User: What surface does this minibinder cover on its target, a JAB domain-containing protein from Faecalibacterium?

Target: MNICSEAVIDSIRQGVSNIPPESGGILGGRNDVVTNICLDKGILGKHPCSYTPDTRFLNQKINQWAETGIQFMGMFHVHFGGTESLSEGDKEYIVRIMEVMPKKIGCLYFPVVVMPERKVVAYKAVRNNEKVVIKRDCIKCQGGT

Starting binder: QSEEEESLSSDDVDRRIPGVTEEQREAFRRLRRRMRRRLERGEISIMDYVEAVFEFLEELRRLLQQ

Predicted complex (target, then binder):
Amino acid sequence: MNICSEAVIDSIRQGVSNIPPESGGILGGRNDVVTNICLDKGILGKHPCSYTPDTRFLNQKINQWAETGIQFMGMFHVHFGGTESLSEGDKEYIVRIMEVMPKKIGCLYFPVVVMPERKVVAYKAVRNNEKVVIKRDCIKCQGGT
Amino acid sequence: QSEEEESLSSDDVDRRIPGVTEEQREAFRRLRRRMRRRLERGEISIMDYVEAVFEFLEELRRLLQQ
């Protein structure tokens, strides 16, 4: 996952809540570089151990980004209890999002903020025909290695 | 730690839904196709699509628990 500056990761790491329910947000950018994030406190959901996005709020932000040429690049959310891996529910969510993205969008990013350490673990979803390949990814600041 | 890749299709995810019939899976595929077309036409957004799909799954789970 390419970021334009360390401020992107710092905003994600420090902006999410360390108390339930899980919070999250969206990633935005251009040319496979994350330049923008939007934090989302979520909604008290039907599943207290998962992130429930505030869909109206996030939709407004995605539309605002599109007006300035910033593309939706994925979503991030919190995991409590030190869990770095994606749940089966997370994978279902990722596959459903990738299913509806335009075919020219071959990749989206799904970072997890692992509590209590506030460690950001990047995942990417890559389109391969009718399948979605989900794998852990490195975080690279633009101009780094 | 195992950082294995996982390759999944919408059909793979559908087959993992416990307790649903093939008729229910087919109905869900039809819903997703309709909602995707609305998204492509600009009638709904990505988050509206995701919400509608998960609301359908929640309703299925409720009915199977009754």

Reply: It covers a mixed hydrophobic and charged surface formed largely by helices, and pairs with a neighboring strand. All structures and outcomes here are computed predictions, with no binding measured. Each design is compared with its parent, the best design so far.

User: Explain what tyrosine in place of Glu5 and asparagine in place of Met47 do.

Reply: They impair predicted binding. In the parent, Glu5 touches target Val133 and Lys135, while Met47 lies against target Thr55, Leu58, Asn59 and Met75. The variant cannot be placed reliably. Polar asparagine may suit that partly hydrophobic patch poorly, but either replacement could be responsible.

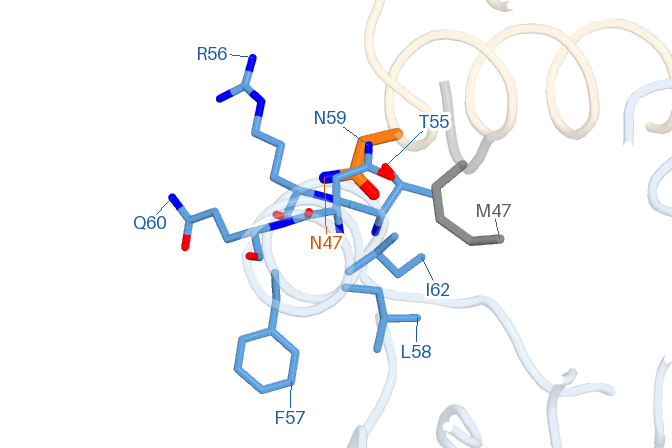
Asparagine (orange) in place of Met47 (gray), overlaid on the parent's pose near target Thr55, Leu58 and Asn59 (blue). These views use one predicted model apiece and draw its polar contacts as dashes; the description keeps to bonds found in a majority of the models.

User: Up, down or flat: binding with leucine in place of Glu6?

Reply: Down, in the prediction. Glu6 forms a salt bridge with target Lys91 and a backbone hydrogen bond with target Ile134. Leucine cannot keep the charge pairing, but with no dependable pose, the cause is uncertain.

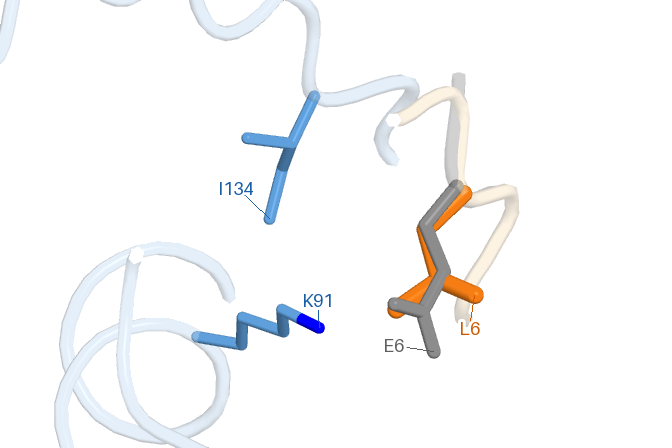
Leucine in place of Glu6, near target Lys91 and Ile134.

User: Is binding diminished or not with threonine in place of Ser9?

Reply: Predicted binding is undiminished, about level. Serine only grazes the target, whereas threonine rests against target Lys131. Binder Asp12 loses its salt bridge to that lysine, possibly offsetting the gain. The parent stays.

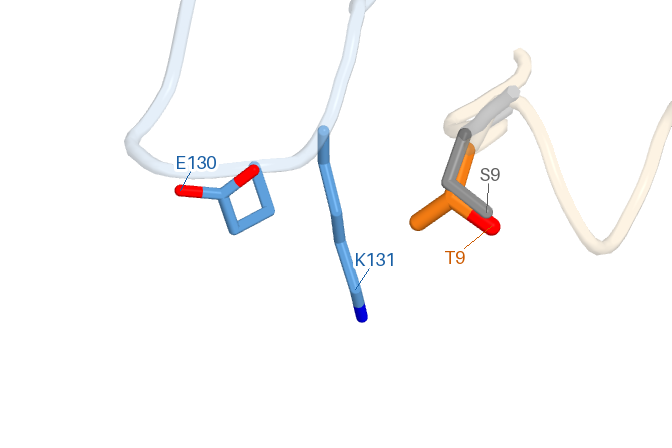
Threonine in place of Ser9, near target Glu130 and Lys131.

User: Would arginine in place of Met47 and glutamate in place of Asp48 raise or lower binding?

Reply: Lower it, the prediction suggests. The parent's Asp48 hydrogen-bonds to target Asn59; the variant finds no convincing pose. Putting a charge in methionine's patch may be costly, though that replacement is not isolated.

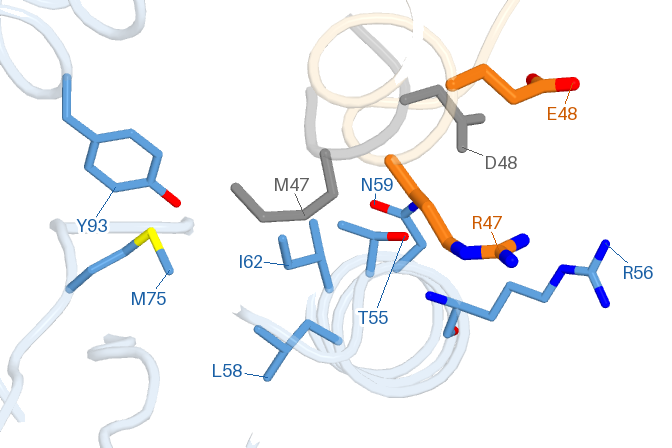
Arginine and glutamate in place of Met47 and Asp48, overlaid on the parent's pose near target Leu58, Asn59 and Met75.

User: Do aspartate in place of Glu3 and leucine in place of Ile46 compromise binding or not?

Reply: They are a predicted improvement, and both carry forward. Binder position 3 makes no lasting contact either way. Leucine keeps isoleucine's contact with target Met101 and adds target Phe72, so its different branching may fit better, although the replacements come together.

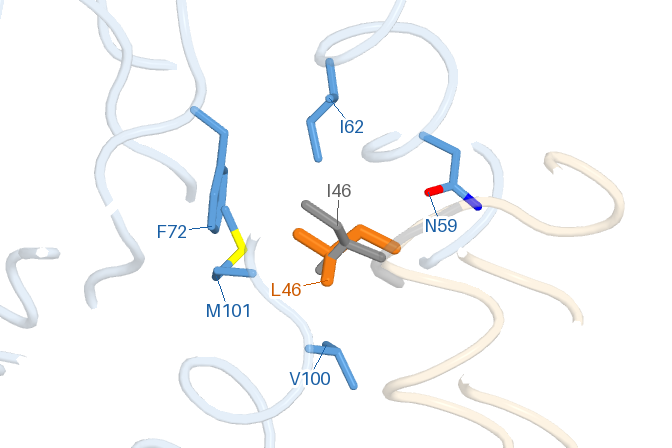
Leucine in place of Ile46, near target Phe72 and Met101.

User: Explain what glutamate in place of Ser45 does.

Reply: It enhances predicted binding and is kept. Both residues touch target Asn59, but glutamate also hydrogen-bonds to target Asn63, probably thanks to its longer reach.

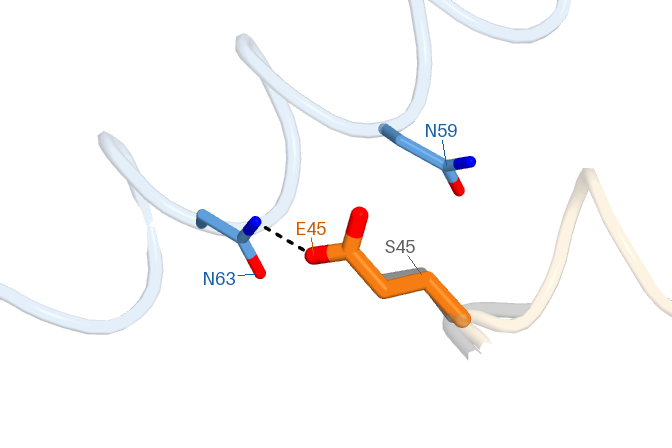
Glutamate in place of Ser45, near target Asn59 and Asn63.

User: Up, down or flat with arginine in place of Glu51?

Reply: Modelled binding goes down. Either side chain in this third-helix position rests on target Thr55, so the contacts do not explain the cost of reversing the charge.

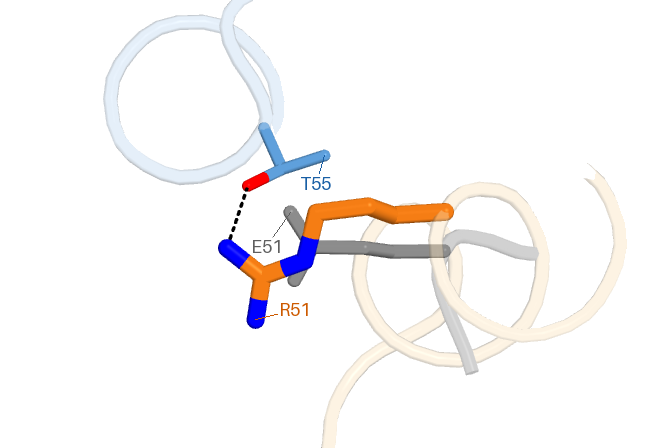
Arginine in place of Glu51, near target Thr55.

User: Is binding diminished or not with leucine in place of Val13, histidine in place of Gln24 and threonine in place of Tyr49?

Reply: Predicted binding is enhanced, and all three carry forward. In the binder's first helix, Leu13 retains contact with target Glu92 and Val95 and trades target Arg96 for Lys91. Binder position 24 still has no stable contact, and Thr49 touches target Val100 as tyrosine does. No single replacement can take the credit.

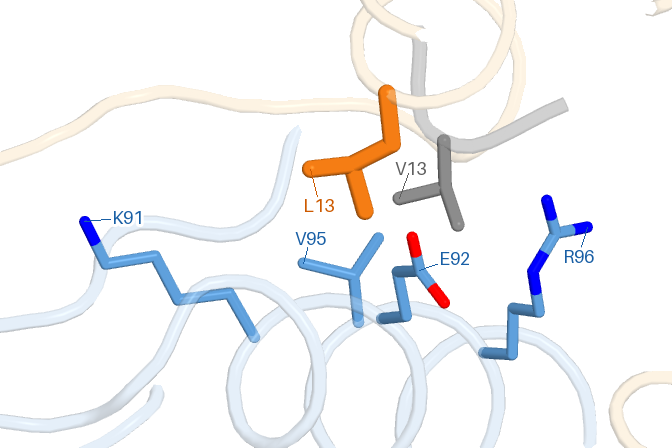
Leucine in place of Val13, near target Lys91, Glu92, Val95 and Arg96.

User: Would alanine in place of Val53 and phenylalanine in place of Leu57 raise or lower binding?

Reply: They are expected to lower it greatly. Alanine gives up valine's contacts with target Arg96, Ile97 and Val100. Phenylalanine keeps target Arg96 but loses Glu92 and Tyr93. Together they seem to loosen the fit of the binder's third helix.

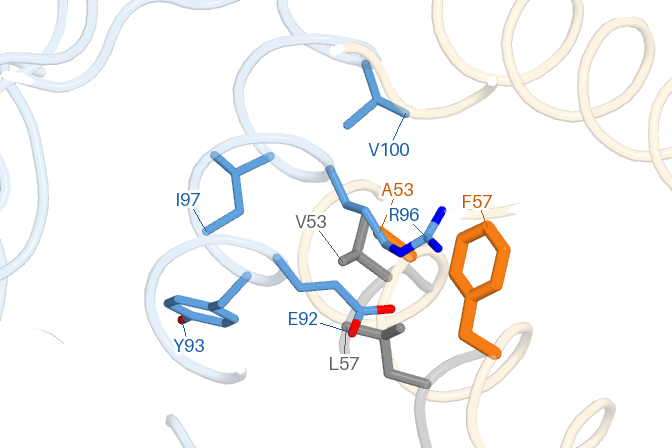
Alanine and phenylalanine in place of Val53 and Leu57, near target Tyr93, Arg96 and Ile97.

User: Does tryptophan in place of Arg61 compromise binding or not?

Reply: It roughly matches the parent in the prediction and is not kept. Tryptophan still lies against target Tyr93, but loses arginine's hydrogen bond to it and the salt bridge to target Glu92. Those polar links appear replaceable.

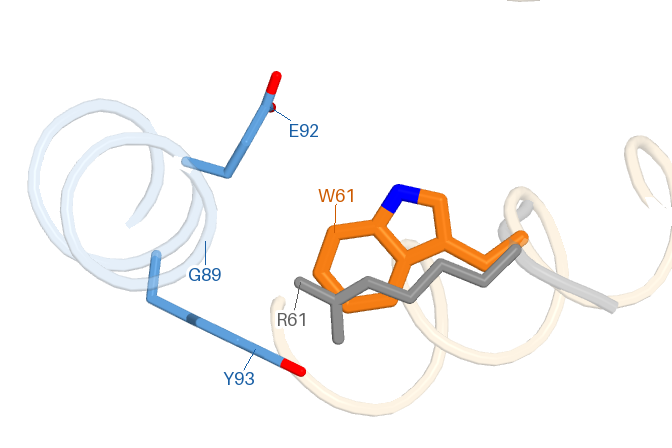
Tryptophan in place of Arg61, near target Glu92 and Tyr93.

User: Explain what glutamate in place of Ser2 and tyrosine in place of Arg32 do.

Reply: They severely impair predicted binding. Binder position 2 has no persistent contact either way. In the second helix, tyrosine gains a hydrogen bond to target Arg96 but loses arginine's salt bridge to target Glu99 and contact with Val100. The lost charge pair is a plausible, unisolated cause.

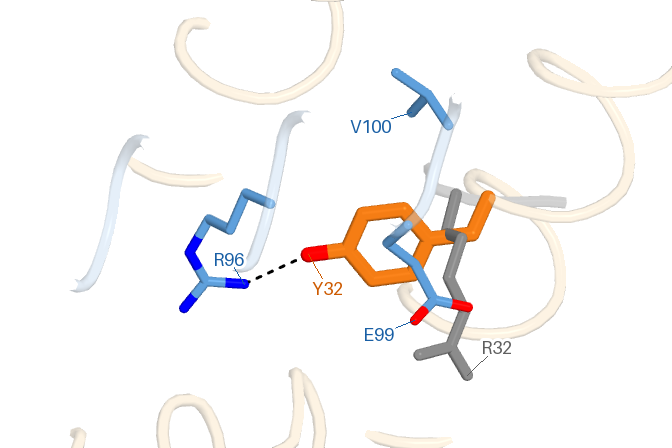
Tyrosine in place of Arg32, near target Arg96, Glu99 and Val100.

User: Up, down or flat with tyrosine in place of Leu57 and threonine in place of Glu58?

Reply: Down, as computed. Tyrosine hydrogen-bonds to target Arg96 but, like phenylalanine, loses target Glu92 and Tyr93. Threonine drops glutamate's hydrogen bond to target His47. Either loss could matter.

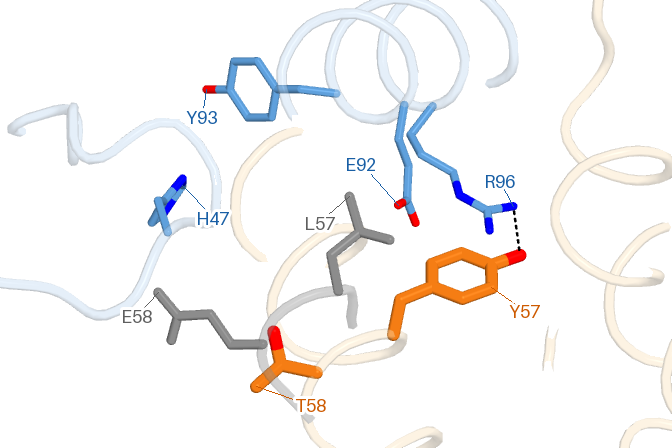
Tyrosine and threonine in place of Leu57 and Glu58, near target His47, Tyr93 and Arg96.

User: Is binding diminished or not with lysine in place of Val50?

Reply: Predicted binding is greatly diminished. Valine nestles against target Met75 and Ile97, and with lysine no trustworthy pose emerges. Burying a long, charged side chain among hydrophobic ones is the likely problem.

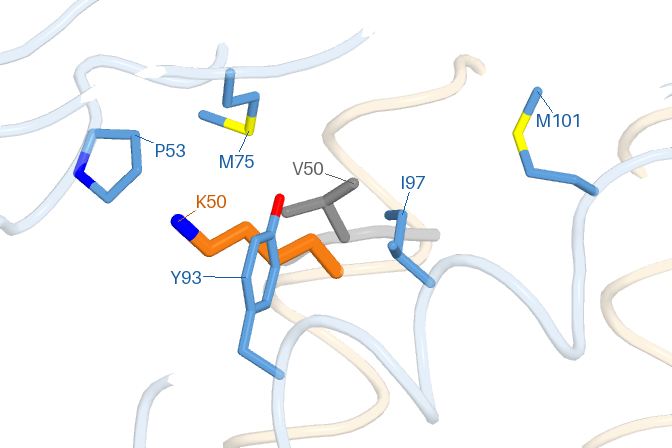
Lysine in place of Val50, near target Met75 and Ile97.

User: Would leucine in place of Phe28 raise or lower binding?

Reply: It is expected to lower it. The ring reaches from the binder's second helix to target Arg96, while leucine loses touch. An aromatic face probably suits arginine's flat, charged end better.

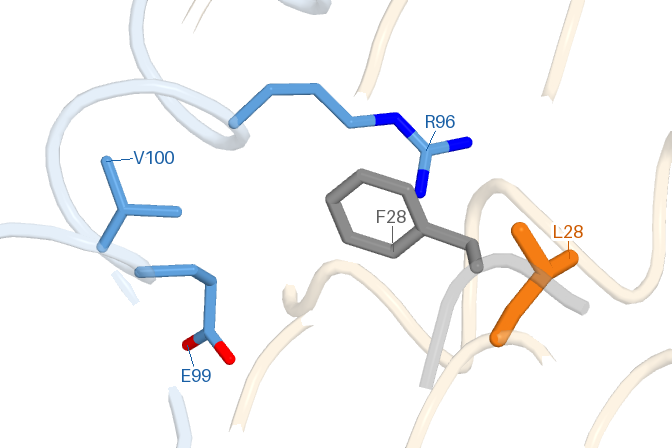
Leucine in place of Phe28, near target Arg96.

User: Does aspartate in place of Ser7 compromise binding or not?

Reply: Modelled binding about matches the parent, which stays. Serine merely brushes the target strand; aspartate hydrogen-bonds to target Asn128 and touches Lys131. Binder Glu6 meanwhile loses its links to target Lys91 and Ile134, so gains and losses may cancel.

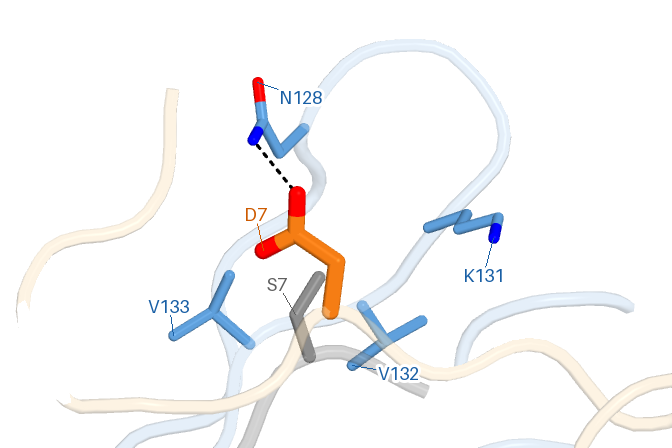
Aspartate in place of Ser7, near target Asn128 and Lys131.

User: Explain what tyrosine in place of Glu4, tryptophan in place of Ser7 and serine in place of Val50 do.

Reply: They sharply impair predicted binding, leaving no reliable pose. Binder Glu4 and Ser7 hardly engage the target, so suspicion falls on small, polar serine facing target Met75 and Ile97, though the new aromatics may contribute.

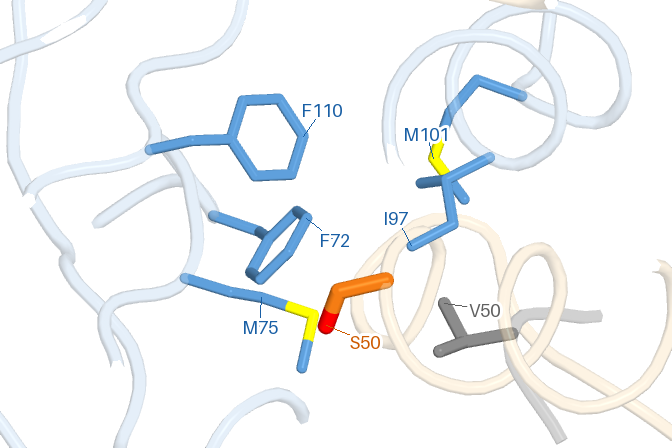
Serine in place of Val50, overlaid on the parent's pose near target Met75 and Ile97.

User: Up, down or flat with lysine in place of Glu4?

Reply: Flat, in the prediction, so the parent stays. Glutamate only skims target Ile134, Lys135 and Arg136, and lysine holds no contact, suggesting charge matters little at this loop position.

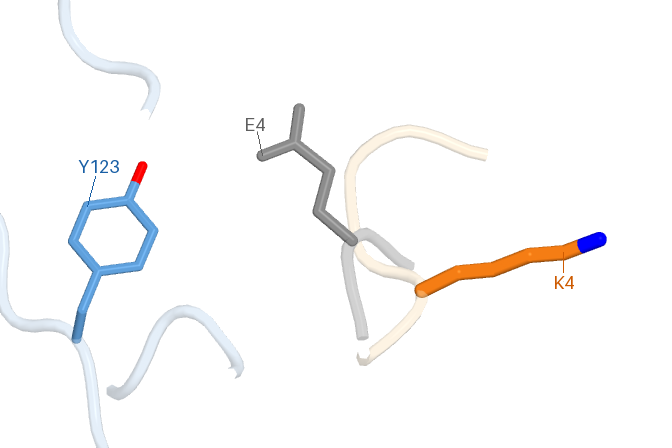
Lysine in place of Glu4, with target Tyr123.

User: Which design is best overall?

Reply: The one with Asp3, Leu13, His24, Glu45, Leu46 and Thr49. It is predicted to bind far better than the start, with a confidently modelled interface.

Final binder: QSDEEESLSSDDLDRRIPGVTEEHREAFRRLRRRMRRRLERGEIELMDTVEAVFEFLEELRRLLQQ

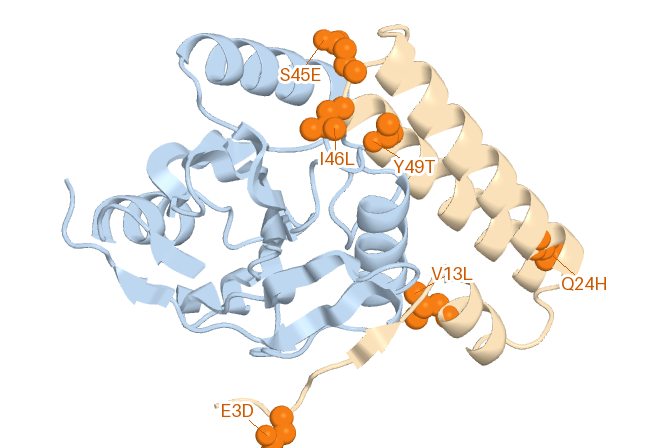
The final complex, with the target pale blue, the binder pale orange and replaced side chains as orange spheres.

User: What does this target want from a binder?

Reply: The predictions favor a hydrophobic face on the binder's third helix: Leu46 against target Phe72 and Met101, Met47 against target Leu58 and Met75, Val50 and Val53 against target Ile97, and Leu57 against target Tyr93. Around it, they favor aromatic Phe28 on target Arg96, positive Arg32 opposite target Glu99, Glu45 reaching target Asn63, and Glu51 by target Thr55. A short binder strand pairs with target Val132 and Ile134, with glutamate favored over leucine at binder position 6.

They disfavor lysine at binder position 50 most clearly. Polar residues at 47, alanine at 53 and aromatics at 32 or 57 also look unfavorable, though that evidence comes only from combined replacements.